# Mutating a minibinder against a streptococcal AAA family ATPase

The target is an AAA family ATPase from Streptococcus.

Target sequence: MIIWLNGPFGVGKTTLANILHKRIENSYLYDPELLGDFLQHQLPQTVCPEDFQDYSVWRQSTYKILFDLATKTDKIIIIPMTIYKKDYYQEIIQQLIKDKIPLEHYILLADKTTILERLDNRVNEDNIWAKRHLDVCLKAFESYIGSIISVVGKSTVEIMEPF

Starting binder: MSKKEIFEYIKEIALSPLFGRLYEKSEEKLREEYGGDRKPSRREQLEIYLEALEELRGSEASPELKEFYKYFKELLEEEQ

Modelled complex:
């Protein structure tokens, strides 16, 4: 089965994934950024875009690798990755669900103020992009199949019913 | 493992005050030690988690803090 940890940048998906991996016996932590980094390093920018999610080979390979991990092993696959574009969600997460792969999709959210504060404390310009697209991400996640988990301090947890 | 059990694990971790403090302290240390220009490696990230937990442990070593420290130490050893 697959546990997909989704959510905007700045909610602690990777930190949570590492802890969850140690709490769940027989789990495997999959890092989709390794493939993205490889494709970007190996290929010229005319082939692999600066955002590797925009590259169809990354999306298709990610789907195929996860399918094989879920069908050829007895491991619980944990993947922390932001997927907010609807087409990309359909190509990977929704396609795995349609193919009968057991998949639990968790969307980690914090209130907008807390996310902005955490992003303001980062020093690189990637935070500017994340801030500009925060509302688009939050709106997109409302339409996806999954459980919403608030990760802000004493925030309440909400569960959305599967579609 | 059931959907309910997985959800309760994620909820328990995400709502823990220690998780929130760990995330915030880790981001602070990443800025101080690596600046903003280089993405840390997985090994560097795990080392930062351990350092952050050591600083948070100063006055108290809760069972949860000891558990997280053990987790990241084991993960770091697996990266070797």
């Amino acid at each position: 089965m697959i546990i997909w940890l989704n959510g905007p940048f700045g909610v602690g998906k990777t930190t949570l994934a590492n802890i969850l991996h140690k709490r769940i016996e027989n789990s495997y932590l999959y890092d989709p950024e390794l493939l993205g980094d490889f494709l970007q390093h190996q290929l010229p920018q005319t082939v692999c875009p600066e955002d590797f999610q925009d590259y169809s080979v990354w999306r298709q390979s990610t789907y195929k690798i996860l399918f094989d991990l879920a069908t050829k092993t007895d491991k619980i696959i944990i993947i922390p990755m932001t997927i907010y574009k609807k087409d990309y969600y359909q190509e990977i997460i929704q396609q795995l669900i349609k193919d009968k792969i057991p998949l639990e999709h968790y969307i980690l959210l914090a209130d907008k103020t807390t996310i902005l504060e955490r992003l303001d404390n980062r020093v690189n310009e990637d935070n500017i992009w994340a801030k500009r697209h925060l509302d688009v991400c939050l709106k997109a996640f409302e339409s996806y199949i999954g459980s919403i988990i608030s990760v802000v301090g004493k925030s309440t947890v909400e569960i959305m019913e599967p579609f | 493992m059931s959907k309910k059990e997985i959800f309760e694990y994620i909820k328990e971790i995400a709502l823990s005050p220690l998780f929130g403090r760990l995330y915030e302290k880790s981001e602070e240390k990443l800025r101080e030690e690596y600046g903003g220009d280089r993405k840390p490696s997985r090994r560097e990230q795990l080392e930062i988690y351990l350092e952050a937990l050591e600083e948070l442990r100063g006055s108290e070593a809760s069972p949860e803090l000891k558990e997280f420290y053990k987790y990241f130490k084991e993960l770091l050893e697996e990266e070797q």

All structures and outcomes here are computed predictions, not measurements.

## G20L/S59V

How does G20L/S59V bind compared with the starting design, our first template? It is predicted to bind far more weakly. Leu20 reaches the target's Val152, which glycine did not, while loop position 59 makes no lasting contact either way. The binder's Tyr71 and Phe72 lose their packing on target Ile19, perhaps a poor trade.

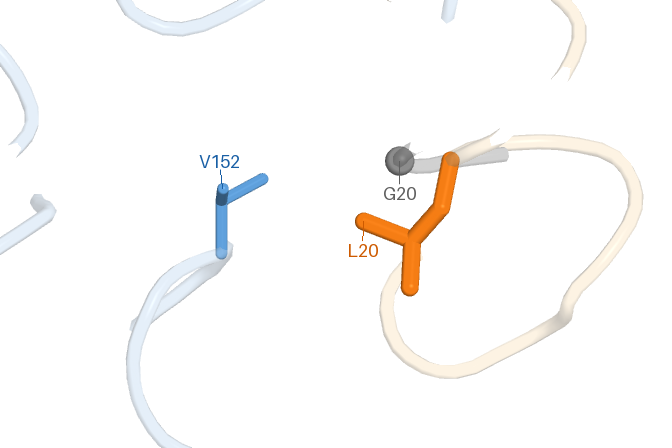
G20L beside target Val152, with the old side chain gray, the new one orange and target residues blue. Dashes in these pictures mark polar contacts in a single prediction; a bond that most other predictions lack is treated as absent in the text.

## G20L

What does G20L alone do to complex formation? It is predicted to disfavor it, though less severely than the pair. Leu20, in helix 2, only grazes the target's Val152, Lys154 and Thr156, and the salt bridge from binder Glu12 to target Arg23 disappears. The added bulk may shift the binder, so glycine stays.

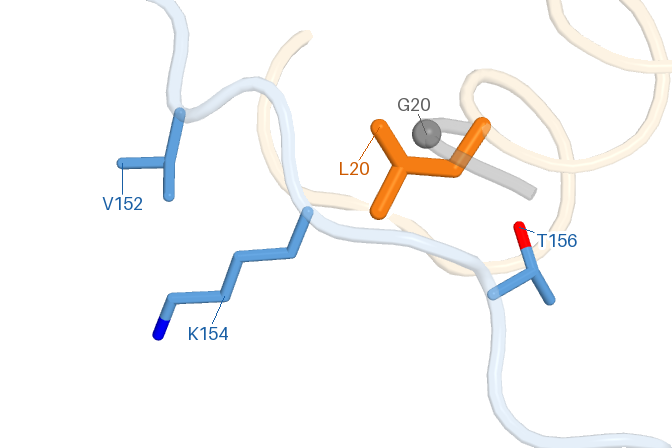
G20L with target Val152, Lys154 and Thr156.

## K11R

Would K11R make the binder better? Yes, by prediction, and it becomes the template. In helix 1, lysine brushed the target's Val157, and arginine brushes Ile149 instead. Binder Ile10 gains packing on target Leu16, but other packing is lost, so the contacts do not clearly explain the gain.

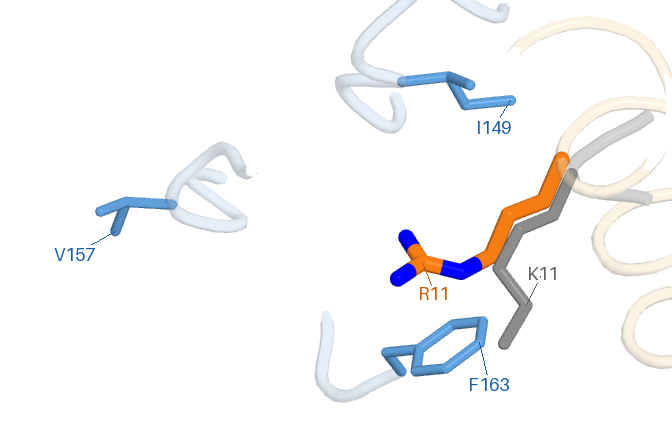
K11R with target Ile149, Val157 and Phe163.

## Y49E/Y71E

Is Y49E/Y71E likely to gain or lose affinity? It is expected to lose a great deal. Tyr49, in helix 3, packed on the target's Thr15 and Asn18 and hydrogen-bonded to Thr15; glutamate offers only a hydrogen bond to Asn18. In helix 4, Glu71 gains a salt bridge to target Arg23 but gives up Ile19. Polar contacts seem a poor substitute for aromatic packing here, though neither mutation is isolated.

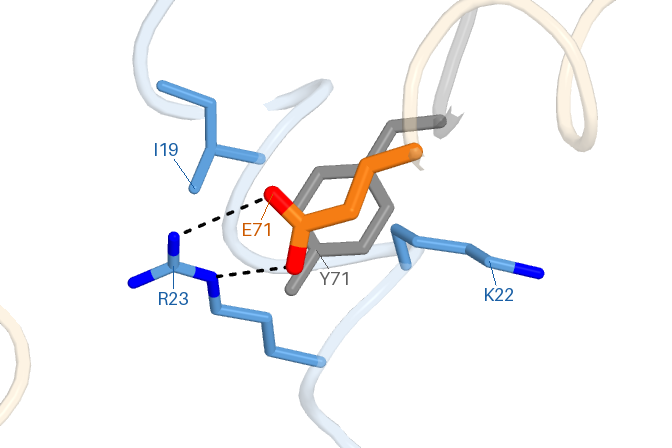
Y71E with target Ile19, Lys22 and Arg23.

## R42F

If we introduce R42F, does binding go down? Yes, predicted binding drops sharply. Arg42, in helix 3, hydrogen-bonds to the target's Asn18, which a phenyl ring cannot do. The mutant has no reliable placement on the target, so that explanation remains an inference.

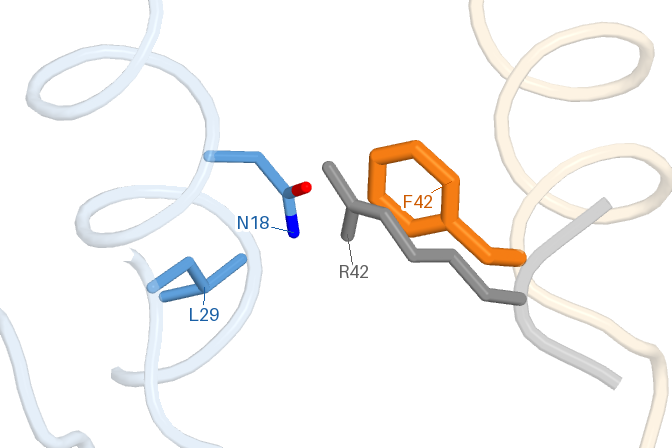
R42F with target Asn18 and Leu29.

## R11L/E74N

Is R11L/E74N an upgrade over the template? No, it is a large predicted downgrade. Arg11 only skimmed the target's Ile149, while Glu74, in helix 4, packed against target Lys22 and formed a salt bridge with it. Both charges are removed, but with no dependable model of the complex, we cannot say which matters.

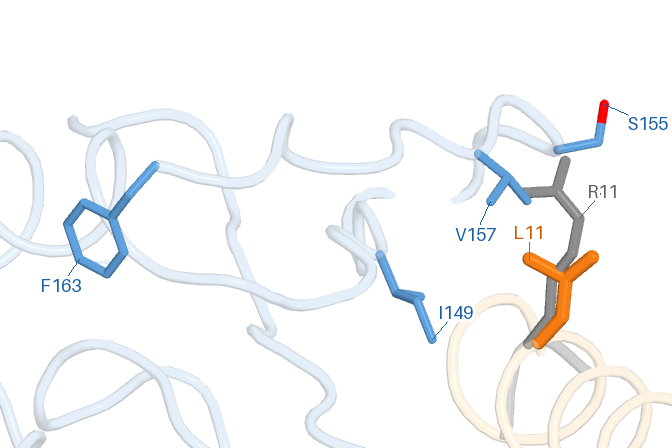
R11L with target Ile149, Ser155, Val157 and Phe163.

## I6F

How does the I6F mutant bind compared with the template? Much more weakly, in the model. Ile6, in helix 1, packed on the target's Met1, Ile3 and Tyr106. Phenylalanine trades Tyr106 for Ile24 and Ile76, and binder Ala14 loses its backbone hydrogen bond to target Val152. The larger ring may nudge the helix out of place.

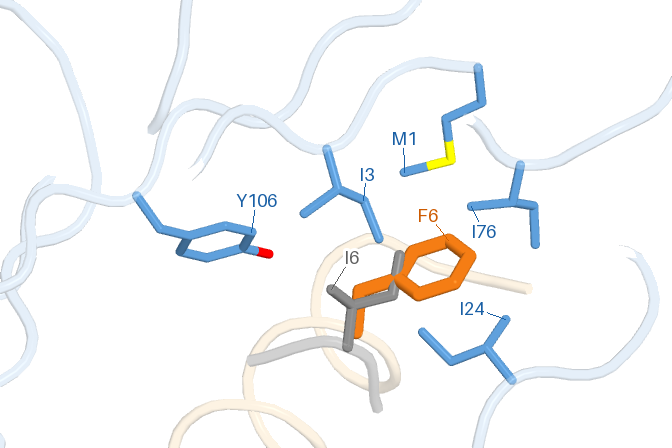
I6F with target Met1, Ile3, Ile24, Ile76 and Tyr106.

## I13V/E24D

What does I13V/E24D do to complex formation? It is predicted to favor it, and this mutant becomes the template. Ile13 touched the target's Leu16, Ile19, Leu20 and Arg23; valine keeps only Leu16, while binder Tyr9 moves from target Ile24 onto Ile19. Asp24, in helix 2, retains glutamate's salt bridge to target Arg118 without its packing. Shorter side chains may let the helices settle, but neither mutation can take the credit alone.

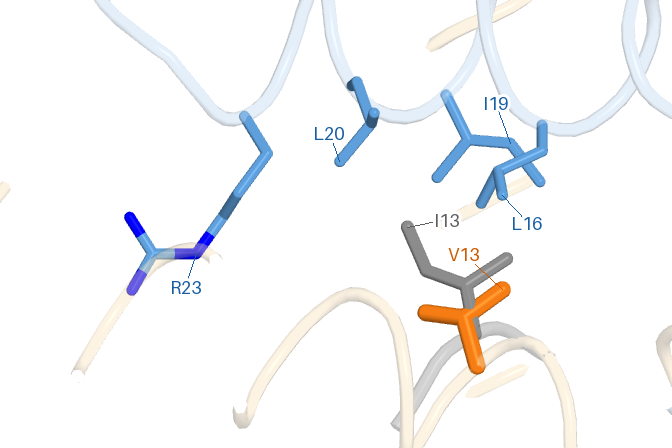
I13V with target Leu16, Ile19, Leu20 and Arg23.

## F72L/E78L

Would F72L/E78L make the binder better? Probably not; the prediction looks far worse. In helix 4, Phe72 packed on the target's Asn18 and Ile19, and Glu78 formed a salt bridge with target Lys22. Neither leucine holds a lasting contact. Leucine may be too short to replace the ring, although the two losses are entangled here.

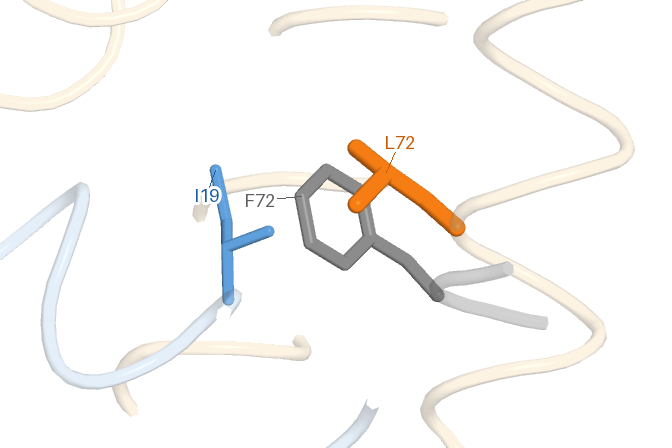
F72L with target Ile19, the old binder overlaid on the new pose.

## F7P/Y71K

Is F7P/Y71K likely to gain or lose affinity? A heavy loss is expected. Phe7 lay across the target's Tyr106, Ser147, Ile149 and Ile159; proline keeps only Tyr106 and may also distort helix 1. Lys71 keeps target Lys22 but loses tyrosine's packing on Ile19 and Arg23, and brings positive charge to a positive patch. Either mutation could be responsible.

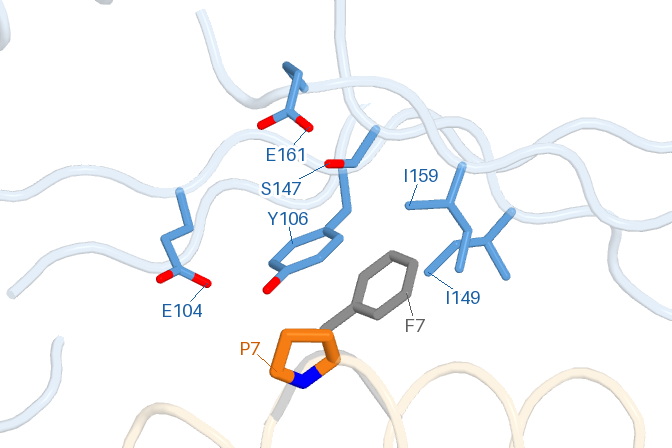
F7P with target Tyr106, Ser147, Ile149 and Ile159.

## R42F

If we introduce R42F into the current template, does binding go down? Yes, predicted binding again falls steeply. Phenylalanine cannot replace arginine's hydrogen bond to target Asn18, and no trustworthy complex emerges. The same result on different templates suggests a real preference at this position within the model.

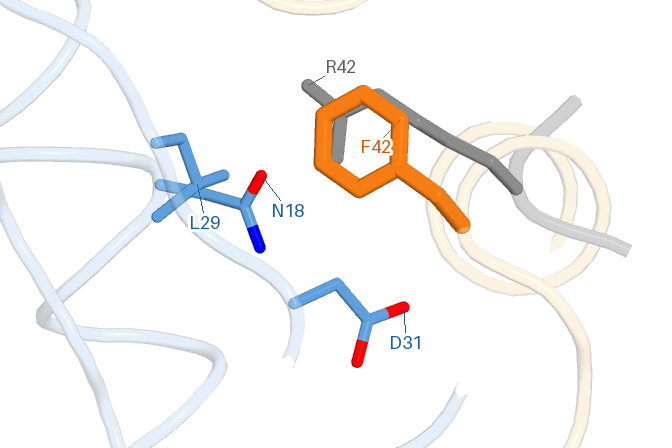
R42F with target Asn18, Leu29 and Asp31.

## Y23V

Is Y23V an upgrade? No, it is predicted to be a sideways move, and the template stands. Tyr23, in helix 2, packed on the target's Gly10, Gly12 and Arg118 and hydrogen-bonded to Arg122. Valine keeps Gly12 and Arg118 and adds Thr15, while binder Arg31 comes to rest against target Arg122. The new packing may offset what is lost, including binder Tyr49's hydrogen bond to target Thr15.

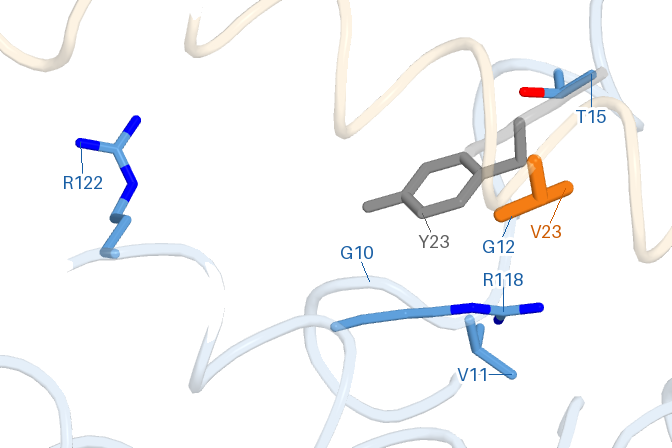
Y23V with target Gly10, Gly12, Thr15, Arg118 and Arg122.

## E78R

How does the E78R mutant bind compared with the template? It is predicted to bind far more weakly. Glutamate's salt bridge to the target's Lys22 is gone, and arginine makes only glancing contact with His21 and Lys22. Reversing the charge plausibly turns attraction into repulsion.

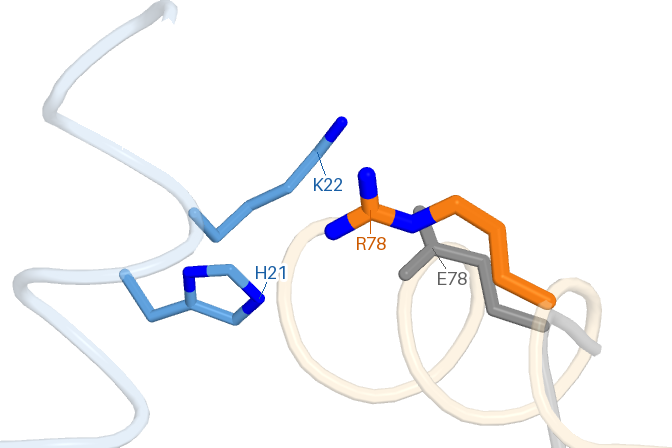
E78R with target His21 and Lys22.

## I10F

What does I10F do to complex formation? It is predicted to disfavor it. Ile10, in helix 1, packed on the target's Leu20, Tyr106 and Ile149. Phenylalanine keeps these and adds Leu5, Leu16 and Leu108, yet binder Ala14 comes off target Val151. As at position 6, extra bulk may prop the helix away, so more contacts need not mean a better fit.

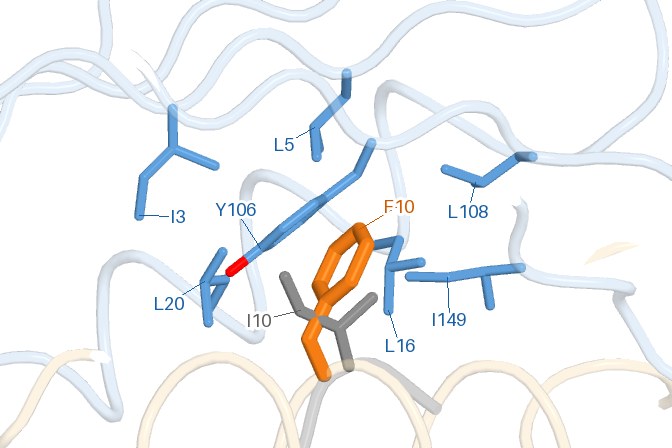
I10F with target Leu5, Leu16, Leu20, Tyr106, Leu108 and Ile149.

## L46N/F72M

Would L46N/F72M make the binder better? Probably not; it is computed to be much worse. Leu46, in helix 3, lightly touched the target's Asn18, and Phe72 packed on Asn18 and Ile19. The mutant cannot be placed with confidence, so its contacts are unknown. Flexible methionine may substitute poorly for the ring, but Asn46 could also be responsible.

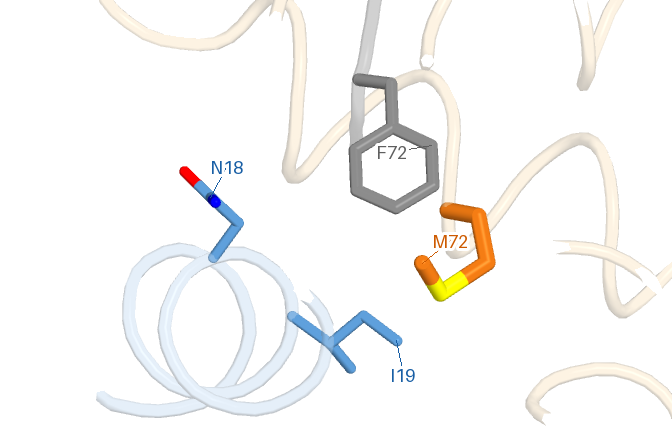
F72M with target Asn18 and Ile19, the mutant overlaid on the earlier design's pose.

## E78S

Is E78S likely to gain or lose affinity? Likely neither; predicted affinity holds, and we keep the template. Serine loses the salt bridge to target Lys22 and makes no lasting contact, so that bridge appears dispensable. Arginine's penalty therefore probably came from its charge or size, and suspicion in F72L/E78L shifts toward position 72.

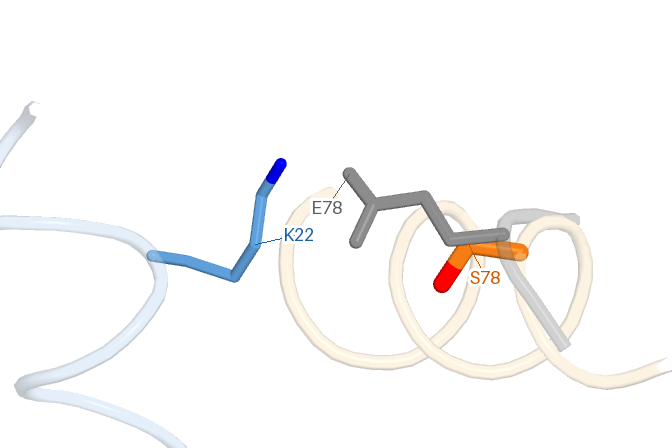
E78S with target Lys22.

## S59V

If we introduce S59V, does binding go down? No, predicted binding holds about steady, and the template stays. Neither serine nor valine in this loop has a lasting target contact, though binder Glu27 loses its salt bridge to target Arg122. Why the mutation worsened G20L on the earlier template is unclear from the contacts.

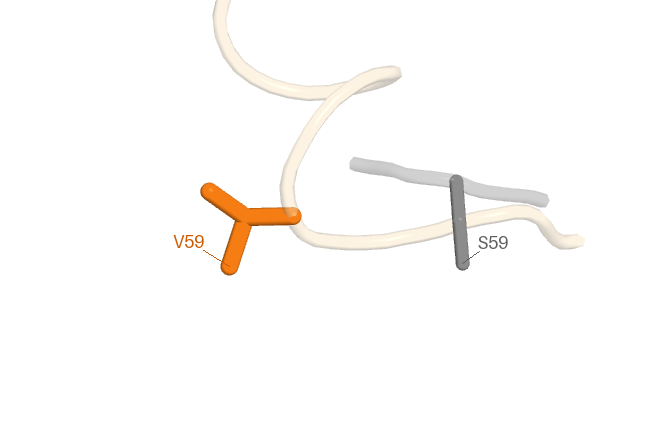
S59V, the old binder overlaid on the new pose, with no target residue near enough to draw.

## The resulting design

Which design comes out best? It carries K11R/I13V/E24D and is predicted to be far better than the start, with a confidently modelled interface.

Its sequence: MSKKEIFEYIREVALSPLFGRLYDKSEEKLREEYGGDRKPSRREQLEIYLEALEELRGSEASPELKEFYKYFKELLEEEQ

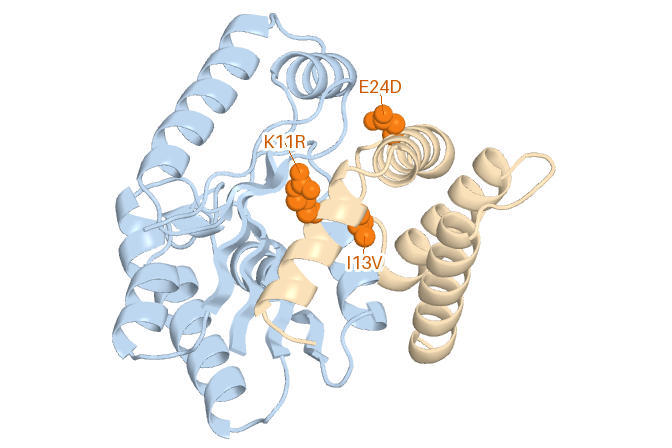
The whole complex, with the target pale blue, the binder pale orange and the mutated side chains as orange spheres.

## What does this target want from a binder?

The predictions favor a snug hydrophobic face on helix 1. Binder Ile6 and Ile10 do better than phenylalanine against the surface formed by target Ile3, Leu20, Tyr106 and Ile149, while Phe7 spreads across the neighboring strands. Arginine is preferred to lysine at binder position 11, and Val13 and Asp24 are favored as a pair, with aspartate meeting target Arg118.

Along the target helix from Thr15 to Arg23, the predictions favor keeping binder Arg42 as a hydrogen-bond donor to Asn18. They also support aromatic packing by binder Tyr49, Tyr71 and Phe72, and the acid Glu74 beside target Lys22, although these residues were only changed alongside others.

Binder positions 23, 59 and 78 appear to tolerate valine, valine and serine, respectively. The predictions argue against extra bulk at 6, 10 and 20, phenylalanine at 42, and a long positive side chain at 78, facing the target's Lys22.